Client: Which part of the target does this minibinder cover?

Consultant: It covers a mostly helical surface of a bacterial SAV-6107-like HEPN domain-containing protein, where a nonpolar patch lies among charged side chains, many of them acidic.

Client: Here is the target sequence: MSLERLLAQDRLKRHKTSKKEITNLLRLIRRDLKDARVKGLSLDRKFATVYNAILQAATVFLYCKRYKPKGAGHHFTVFQAMKEILGKDYYDLADYFDACRAKRNITDYDYAGTISKAEVHEIIREAEKFLDIVLDWLKRHYPKYIDKK

And here is the starting binder: SQDEEDEEFLRRFGPDLSEEQREVFRETMRELAERYPDLPPSQVRQARFLLVMLLRGAGAKKGRKKFLRYMDRENN

This is the structural model for those sequences.
Amino acid sequence: MSLERLLAQDRLKRHKTSKKEITNLLRLIRRDLKDARVKGLSLDRKFATVYNAILQAATVFLYCKRYKPKGAGHHFTVFQAMKEILGKDYYDLADYFDACRAKRNITDYDYAGTISKAEVHEIIREAEKFLDIVLDWLKRHYPKYIDKK
Amino acid sequence: SQDEEDEEFLRRFGPDLSEEQREVFRETMRELAERYPDLPPSQVRQARFLLVMLLRGAGAKKGRKKFLRYMDRENN
């Protein structure tokens, strides 16, 4: 479904972003990924922290396209929009992220054995790879929003 | 076919699942297709990831139960 259809369905709204906004999001994403690796943090807290970083990272694509998610269920809309912006090579990754959203929503009432160490390791690994994808995409398509090197 | 797609998915994304968990994955995905034969392909793909996560986290019986309850809620 195109970004224009999502806008027409009132699931997105127009948004003007800035270098300051994108740079701040990148800082918050990096901080959350670092915090998720702190020893002693519960597996549920690590999972939720990394998921939040993933959501923020996916939102960078929308902001660069001058959109912002709108309304209830906006997390699902972010991952739909991600698919439209990045294309079919990223459909599995976006569907994995949406499954992480669903699992986070399910887990609030049954935390024993709900999030495994393997799941935390996987989401951390996938989130770090995803941040690299975001940074490379920004360098290629929107260098004005990041610091040049 | 769905059975072929499920096996490919398990090979790629569920190599750590026990044989019991793999059997439950296969049975549960077939049950999902019976309940909701018109799910869009993207929802079927998301469902596979979610089911693997729930089987890992809650075990075979509890994971299946949580999965089907969630899918029923989302599609009814």
């Amino acid at each position: 479904m195109s970004l224009e259809r999502l806008l027409a369905q009132d699931r997105l709204k127009r948004h003007k972003t800035s270098k300051k906004e994108i740079t701040n999001l990148l800082r918050l994403i990096r901080r959350d990924l670092k915090d998720a690796r702190v020893k002693g943090l519960s597996l549920d807290r690590k999972f939720a922290t990394v998921y939040n970083a993933i959501l923020q990272a996916a939102t960078v694509f929308l902001y660069c396209k001058r959109y912002k998610p709108k309304g209830a269920g906006h997390h699902f809309t972010v991952f739909q929009a991600m698919k439209e912006i990045l294309g079919k090579d990223y459909y599995d990754l976006a569907d994995y992220f949406d499954a992480c959203r669903a699992k986070r929503n399910i887990t609030d009432y049954d935390y024993a054995g709900t999030i495994s160490k393997a799941e935390v390791h996987e989401i951390i690994r996938e989130a770090e790879k995803f941040l690299d994808i975001v940074l490379d995409w920004l360098k290629r398509h929107y260098p004005k929003y990041i610091d040049k090197k | 076919s769905q059975d072929e797609e499920d096996e490919e998915f398990l090979r790629r994304f569920g190599p750590d699942l026990s044989e019991e968990q793999r059997e439950v994955f296969r049975e549960t995905m077939r049950e999902l297709a019976e309940r909701y034969p018109d799910l869009p392909p993207s929802q079927v793909r998301q469902a596979r990831f979610l089911l693997v996560m729930l089987l890992r986290g809650a075990g075979a019986k509890k994971g299946r139960k949580k999965f089907l309850r969630y899918m029923d809620r989302e599609n009814n």

How do they meet?

Consultant: Every structure and outcome here comes from computational prediction, with no binding measured. The binder's third helix lays Q46, F49, L50, M53 and L54 along the target from D92 to I106, and its fourth helix adds Y70. Around them, binder R12, R45, R56 and K66 form salt bridges with target D92, D95, E122 and D110, respectively.

Client: The first trial makes two swaps in the binder, F13L and Y70R. What happens?

Consultant: The variant is predicted to bind far worse. F13, in the first helix, only grazes target D92, whereas Y70 rests against target A102 and I106. Arginine may be a poor cover for those nonpolar side chains, but the variant has no reliable placement from which to read new contacts.

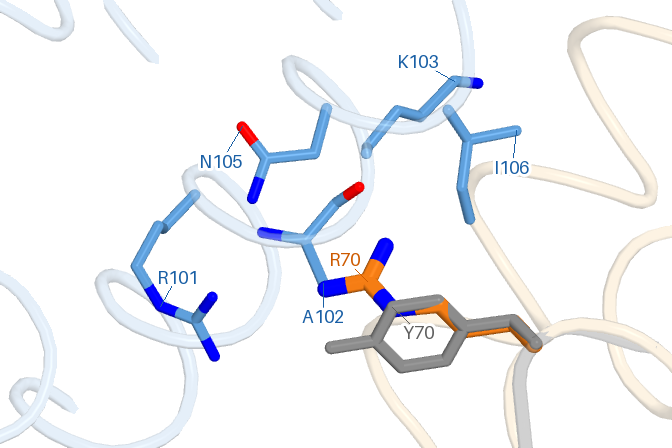
Y70R overlaid on the earlier design's pose near target A102 and I106, with the old side chain gray, the new one orange and target residues blue. Dashes in these pictures mark polar contacts in a single prediction; only those that persist from model to model count as bonds in the text.

Client: What about F49K with G57S?

Consultant: Predicted binding is far worse than for the start. F49 lies against target D92, D95 and Y96, while G57 skims target K103, T114 and E119. Lysine might seem suited to the aspartates, but no dependable pose emerges, perhaps because it lacks the ring's broad packing surface.

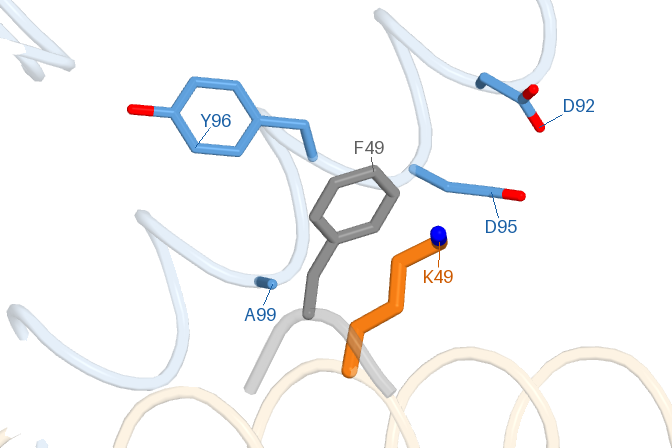
F49K beside target D92, D95 and Y96.

Client: And F49W with L50Y?

Consultant: This pair is predicted to bind far worse too. L50 normally fits against target A102, K103 and I106, next to the patch under F49. Both swaps add bulk in the middle of the interface, so crowding is plausible, though the new arrangement is uncertain.

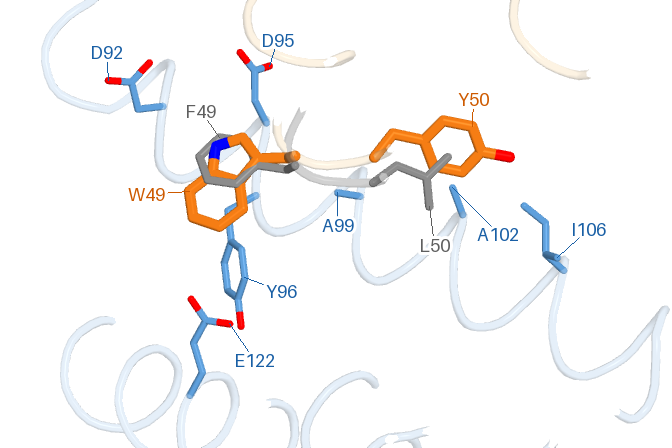
F49W and L50Y with target D95, Y96, A102 and I106.

Client: How do Q46F and L50G fare?

Consultant: They are expected to bind much worse. Q46 sits against target D98 and A99, where a rigid ring may not fit. Glycine removes the side chain that L50 packs with and also tends to destabilize helices. Either could explain why the binder finds no convincing position.

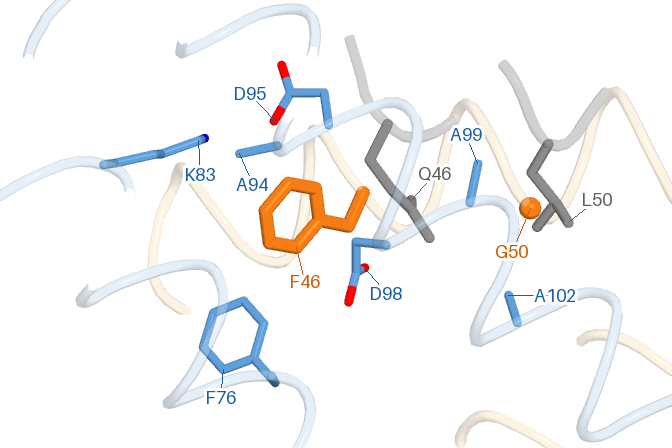
Q46F and L50G near target D98, A99 and A102.

Client: Suppose the swaps are L50E and M53W.

Consultant: The prediction is again far worse binding, with no trustworthy pose. M53 nestles among target Y96, A99, C100 and K103, and its backbone hydrogen-bonds to that lysine. Tryptophan probably cannot follow methionine's flexible shape, while glutamate at binder position 50 brings charge to a largely nonpolar contact.

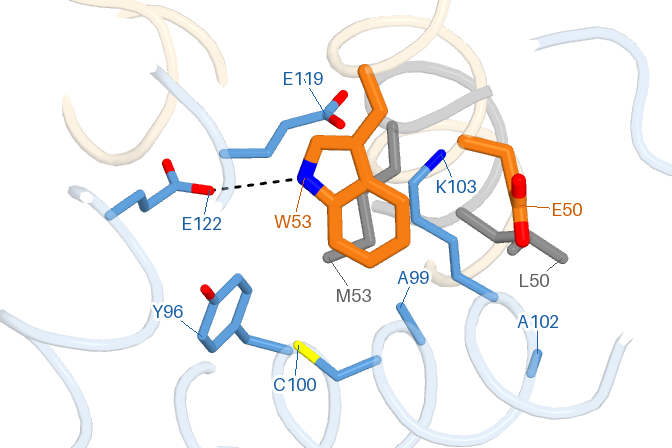
M53W and L50E among target Y96, A99, C100, A102 and K103.

Client: What does M53F do alongside K62E?

Consultant: That design is predicted to bind worse, a smaller setback than the earlier ones. K62, in the fourth helix, has no lasting contact in the starting design, so suspicion falls on replacing the methionine beside target Y96 and C100. The pose is unresolved, however, and the two effects cannot be separated.

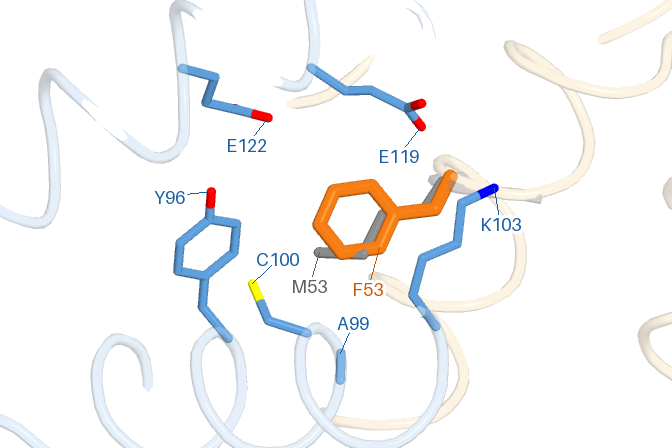
M53F beside target Y96, A99, C100 and K103.

Client: How about F49I and R56H?

Consultant: Modelled binding becomes far worse. Isoleucine removes the ring next to target Y96, and histidine, shorter and mostly neutral, is unlikely to preserve the salt bridge from R56 to target E122. Both explanations rest on the old contacts, since the new ones are unclear.

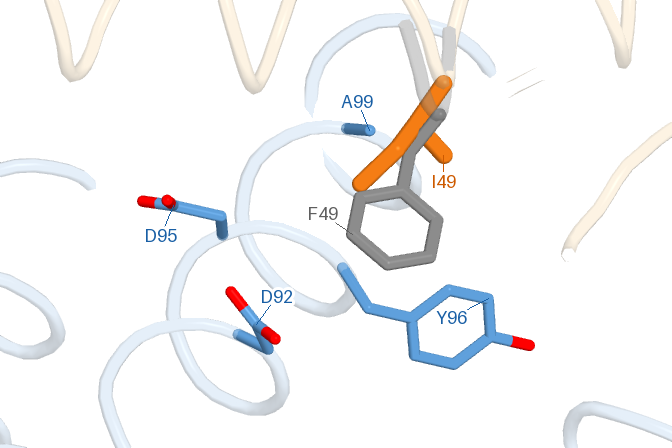
F49I next to target D92, D95 and Y96.

Client: And F49V with K66N?

Consultant: These are also predicted to bind far worse, without a settled pose. Valine is nonpolar but probably too short to span target D92, D95 and Y96 as phenylalanine does. Asparagine also gives up the charge that pairs K66 with target D110.

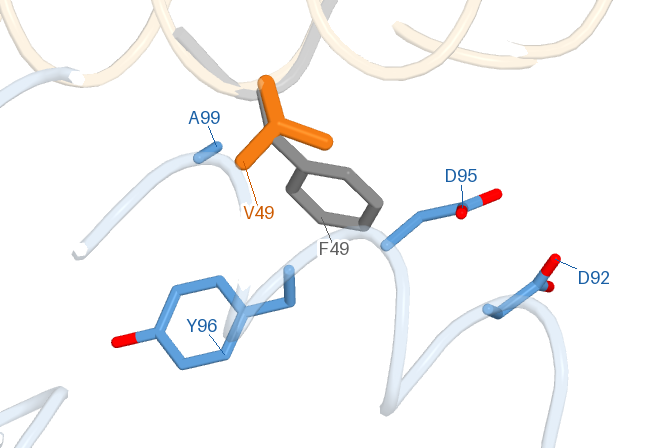
F49V facing target D92, D95 and Y96.

Client: What comes of R45K and M53Y?

Consultant: Much worse predicted binding, so the start remains the best design so far. R45 pairs with target D95 while lying near the like charge of target K83. Lysine keeps that positive charge, which makes the stiff, polar-tipped tyrosine replacing M53 the likelier problem, although no firm pose confirms it.

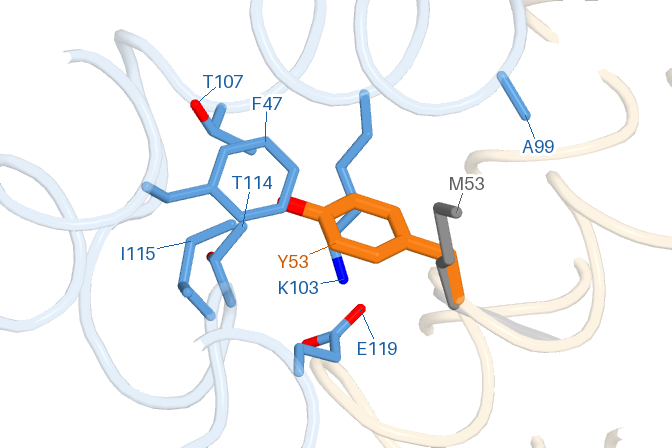
M53Y superimposed on the earlier design's pose, near target A99, K103 and E119.

Client: What about Q46V with R69E?

Consultant: This variant is predicted to bind far better. V46 keeps glutamine's contacts with target D98 and A99 and adds packing against target D95. A compact nonpolar side chain may suit this close approach between helices. Binder position 69, in the fourth helix, has no steady contact before or after, but its charge reversal could still matter. Both swaps carry forward in the best design so far.

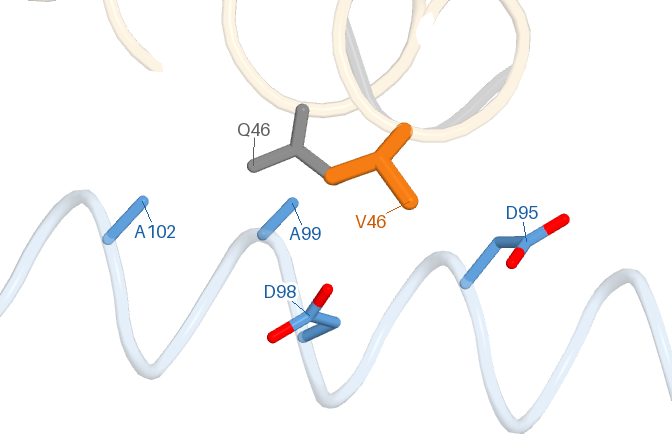
Q46V against target D95, D98 and A99.

Client: On that background, what do F49I and Y70R do?

Consultant: They are predicted to make binding far worse, and the binder can no longer be placed reliably. The pair removes two rings, one beside target Y96 and one over target A102 and I106. Each swap has now accompanied a large loss with different partners, suggesting that these rings matter.

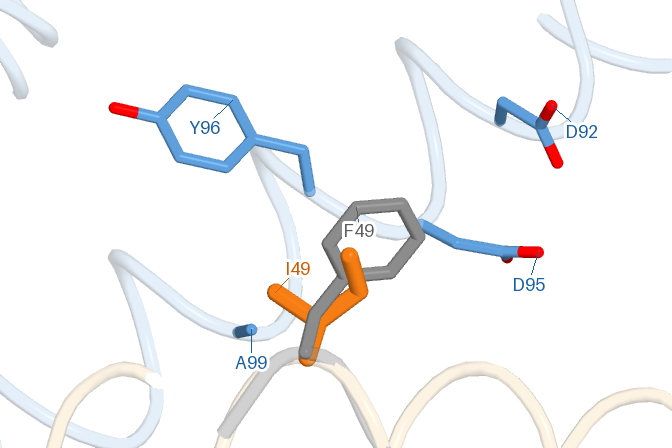
F49I laid onto the earlier design's pose, beside target D92, D95 and Y96.

Client: And F13Y with L54H?

Consultant: Predicted binding is worse. F13 rests against target D92 in the best design so far, and tyrosine keeps that contact while adding a hydrogen bond. But where L54 presses on target K103 and I106, histidine only brushes them and target E119. Binder L50 also loses target I106, and M53 loses its backbone hydrogen bond. Looser central packing seems to outweigh the new bond at the edge.

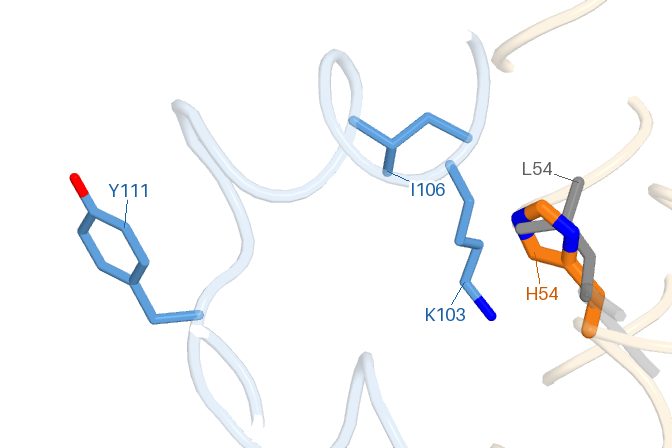
L54H near target K103, I106 and Y111.

Client: How does V46N with L50Y compare?

Consultant: It is expected to bind far worse than the best design so far. Asparagine puts a polar amide where valine meets target D95, D98 and A99, and tyrosine brings a ring and hydroxyl to leucine's site by target A102. Both may spoil the fit, but there is no credible pose to inspect.

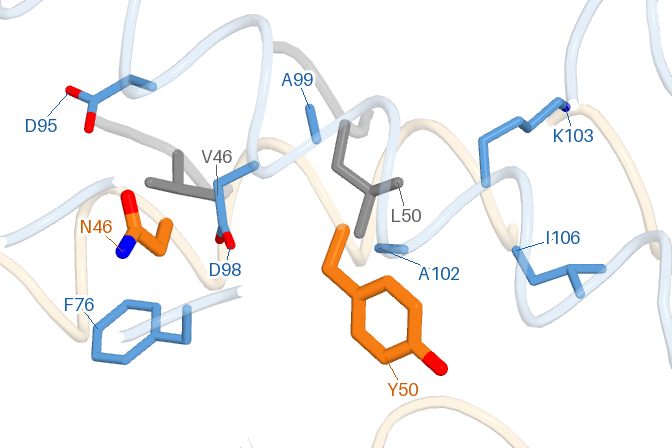
L50Y and V46N with target D98, A99, A102 and I106.

Client: What if L50M comes with G57R?

Consultant: The computed result is far worse binding, with the placement in doubt. Methionine is a fairly mild substitute for leucine against target A102, K103 and I106. Arginine is a drastic one for G57, which passes close to target K103, T114 and E119. There may be little room there, even with an acidic partner nearby.

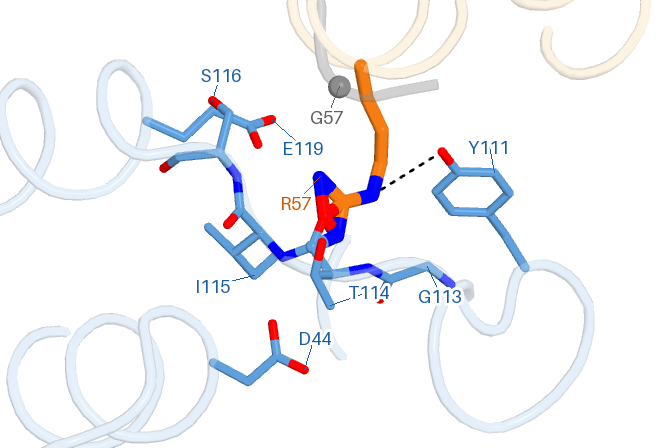
G57R near target Y111, T114 and E119.

Client: And F49M with L50E?

Consultant: That combination is predicted to bind far worse and yields no clear pose. Methionine lacks the flat face that F49 offers target Y96. Glutamate could in principle pair with target K103, but burying it beside target A102 and I106 probably costs more than that would return.

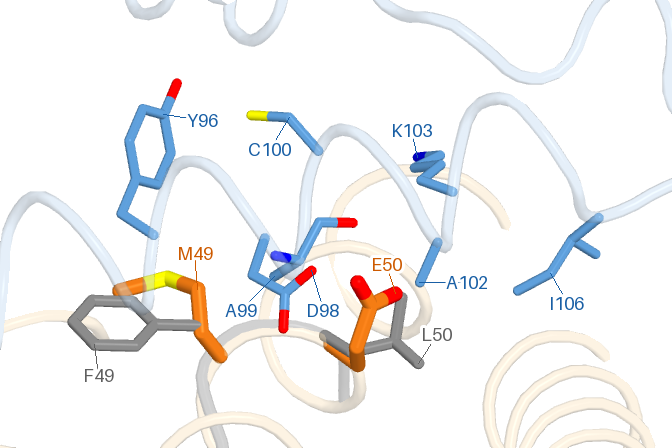
L50E and F49M overlaid on the earlier design's pose, with target Y96, A102, K103 and I106.

Client: What happens with L50F and K66R?

Consultant: The design is predicted to bind worse. F50 retains leucine's contacts with target A102, K103 and I106, but binder M53 loses both its packing and its hydrogen bond with that lysine, as though the ring displaces it. K66, which pairs with target D108 in the best design so far, gives way to an arginine lying against target Y111. New links from binder E69 to target Y111 and binder R73 to target D110 apparently do not compensate.

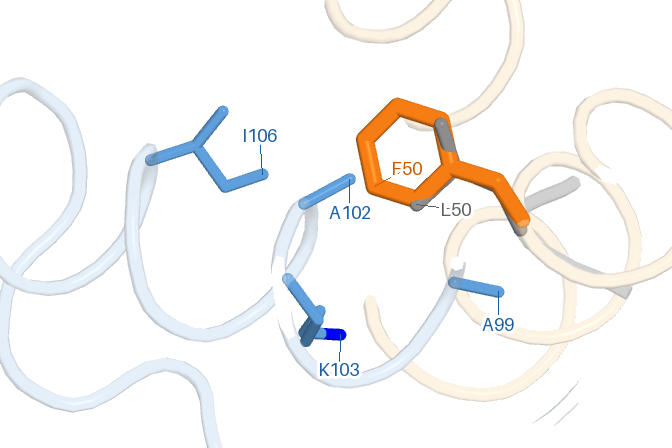
L50F against target A102, K103 and I106.

Client: How about F13H with R56Y?

Consultant: Predicted binding is about the same, and the pair is not kept. H13 lets go of target D92, as do binder R12 and F49. Y56 gives up the salt bridge to target E122 and only skims target S116 and E119. Meanwhile, binder R45 gains a salt bridge to target D92 and packing on D95, and binder M53 reaches target E119. These gains may balance the losses.

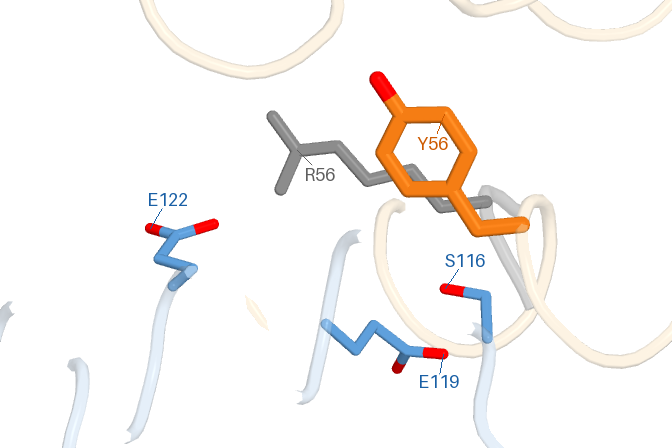
R56Y near target S116, E119 and E122.

Client: And F13H with K66I?

Consultant: This one is predicted to bind better, and both swaps are kept. I66 trades the salt bridge with target D108 for packing against target I106 and Y111, surfaces suited to a nonpolar side chain. H13 and F49 again lose touch with target D92, which binder R45 picks up, and binder S42 gains hydrogen bonds to target K83 and D95. Since F13H also appears in the unchanged trial, K66I seems the likelier contributor, though neither is tried alone.

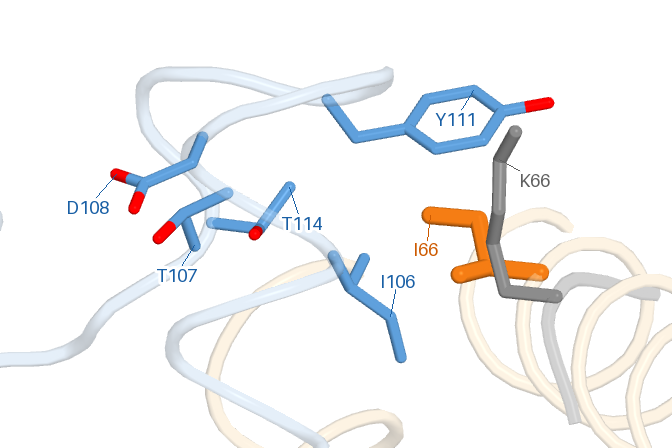
K66I beside target I106, D108 and Y111.

Client: Which design comes out best overall?

Consultant: The one carrying F13H, Q46V, K66I and R69E. It is predicted to bind far better than the start, with a confidently modelled interface. Its sequence is: SQDEEDEEFLRRHGPDLSEEQREVFRETMRELAERYPDLPPSQVRVARFLLVMLLRGAGAKKGRKIFLEYMDRENN

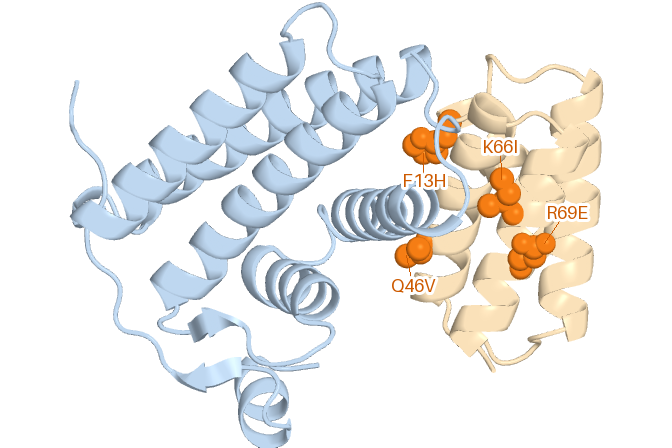
The whole final complex, with the target pale blue, the binder pale orange and side chains that differ from the start as orange spheres.

Client: So what does this target want from a binder?

Consultant: The predictions favor a closely fitted nonpolar face on the binder's third helix. That means compact valine at 46 over target A99, phenylalanine at 49 beside target Y96, leucines at 50 and 54 against target K103 and I106, and flexible methionine at 53 reaching target C100. On the fourth helix, I66 and Y70 extend the cover across target A102, I106 and Y111.

Polar groups belong around the rim, where binder S42 and R45 meet target D95, E69 hydrogen-bonds to target Y111, and R56 and R73 pair with target E122 and D110. Individual salt bridges look more negotiable than the central packing. Because the swaps come in pairs, lessons about single positions remain inferences, but the predictions argue against adding charge or bulk at 49, 50 or 53, trimming 49 or 50, putting polar residues at 54 or a charge at 70, and enlarging G57.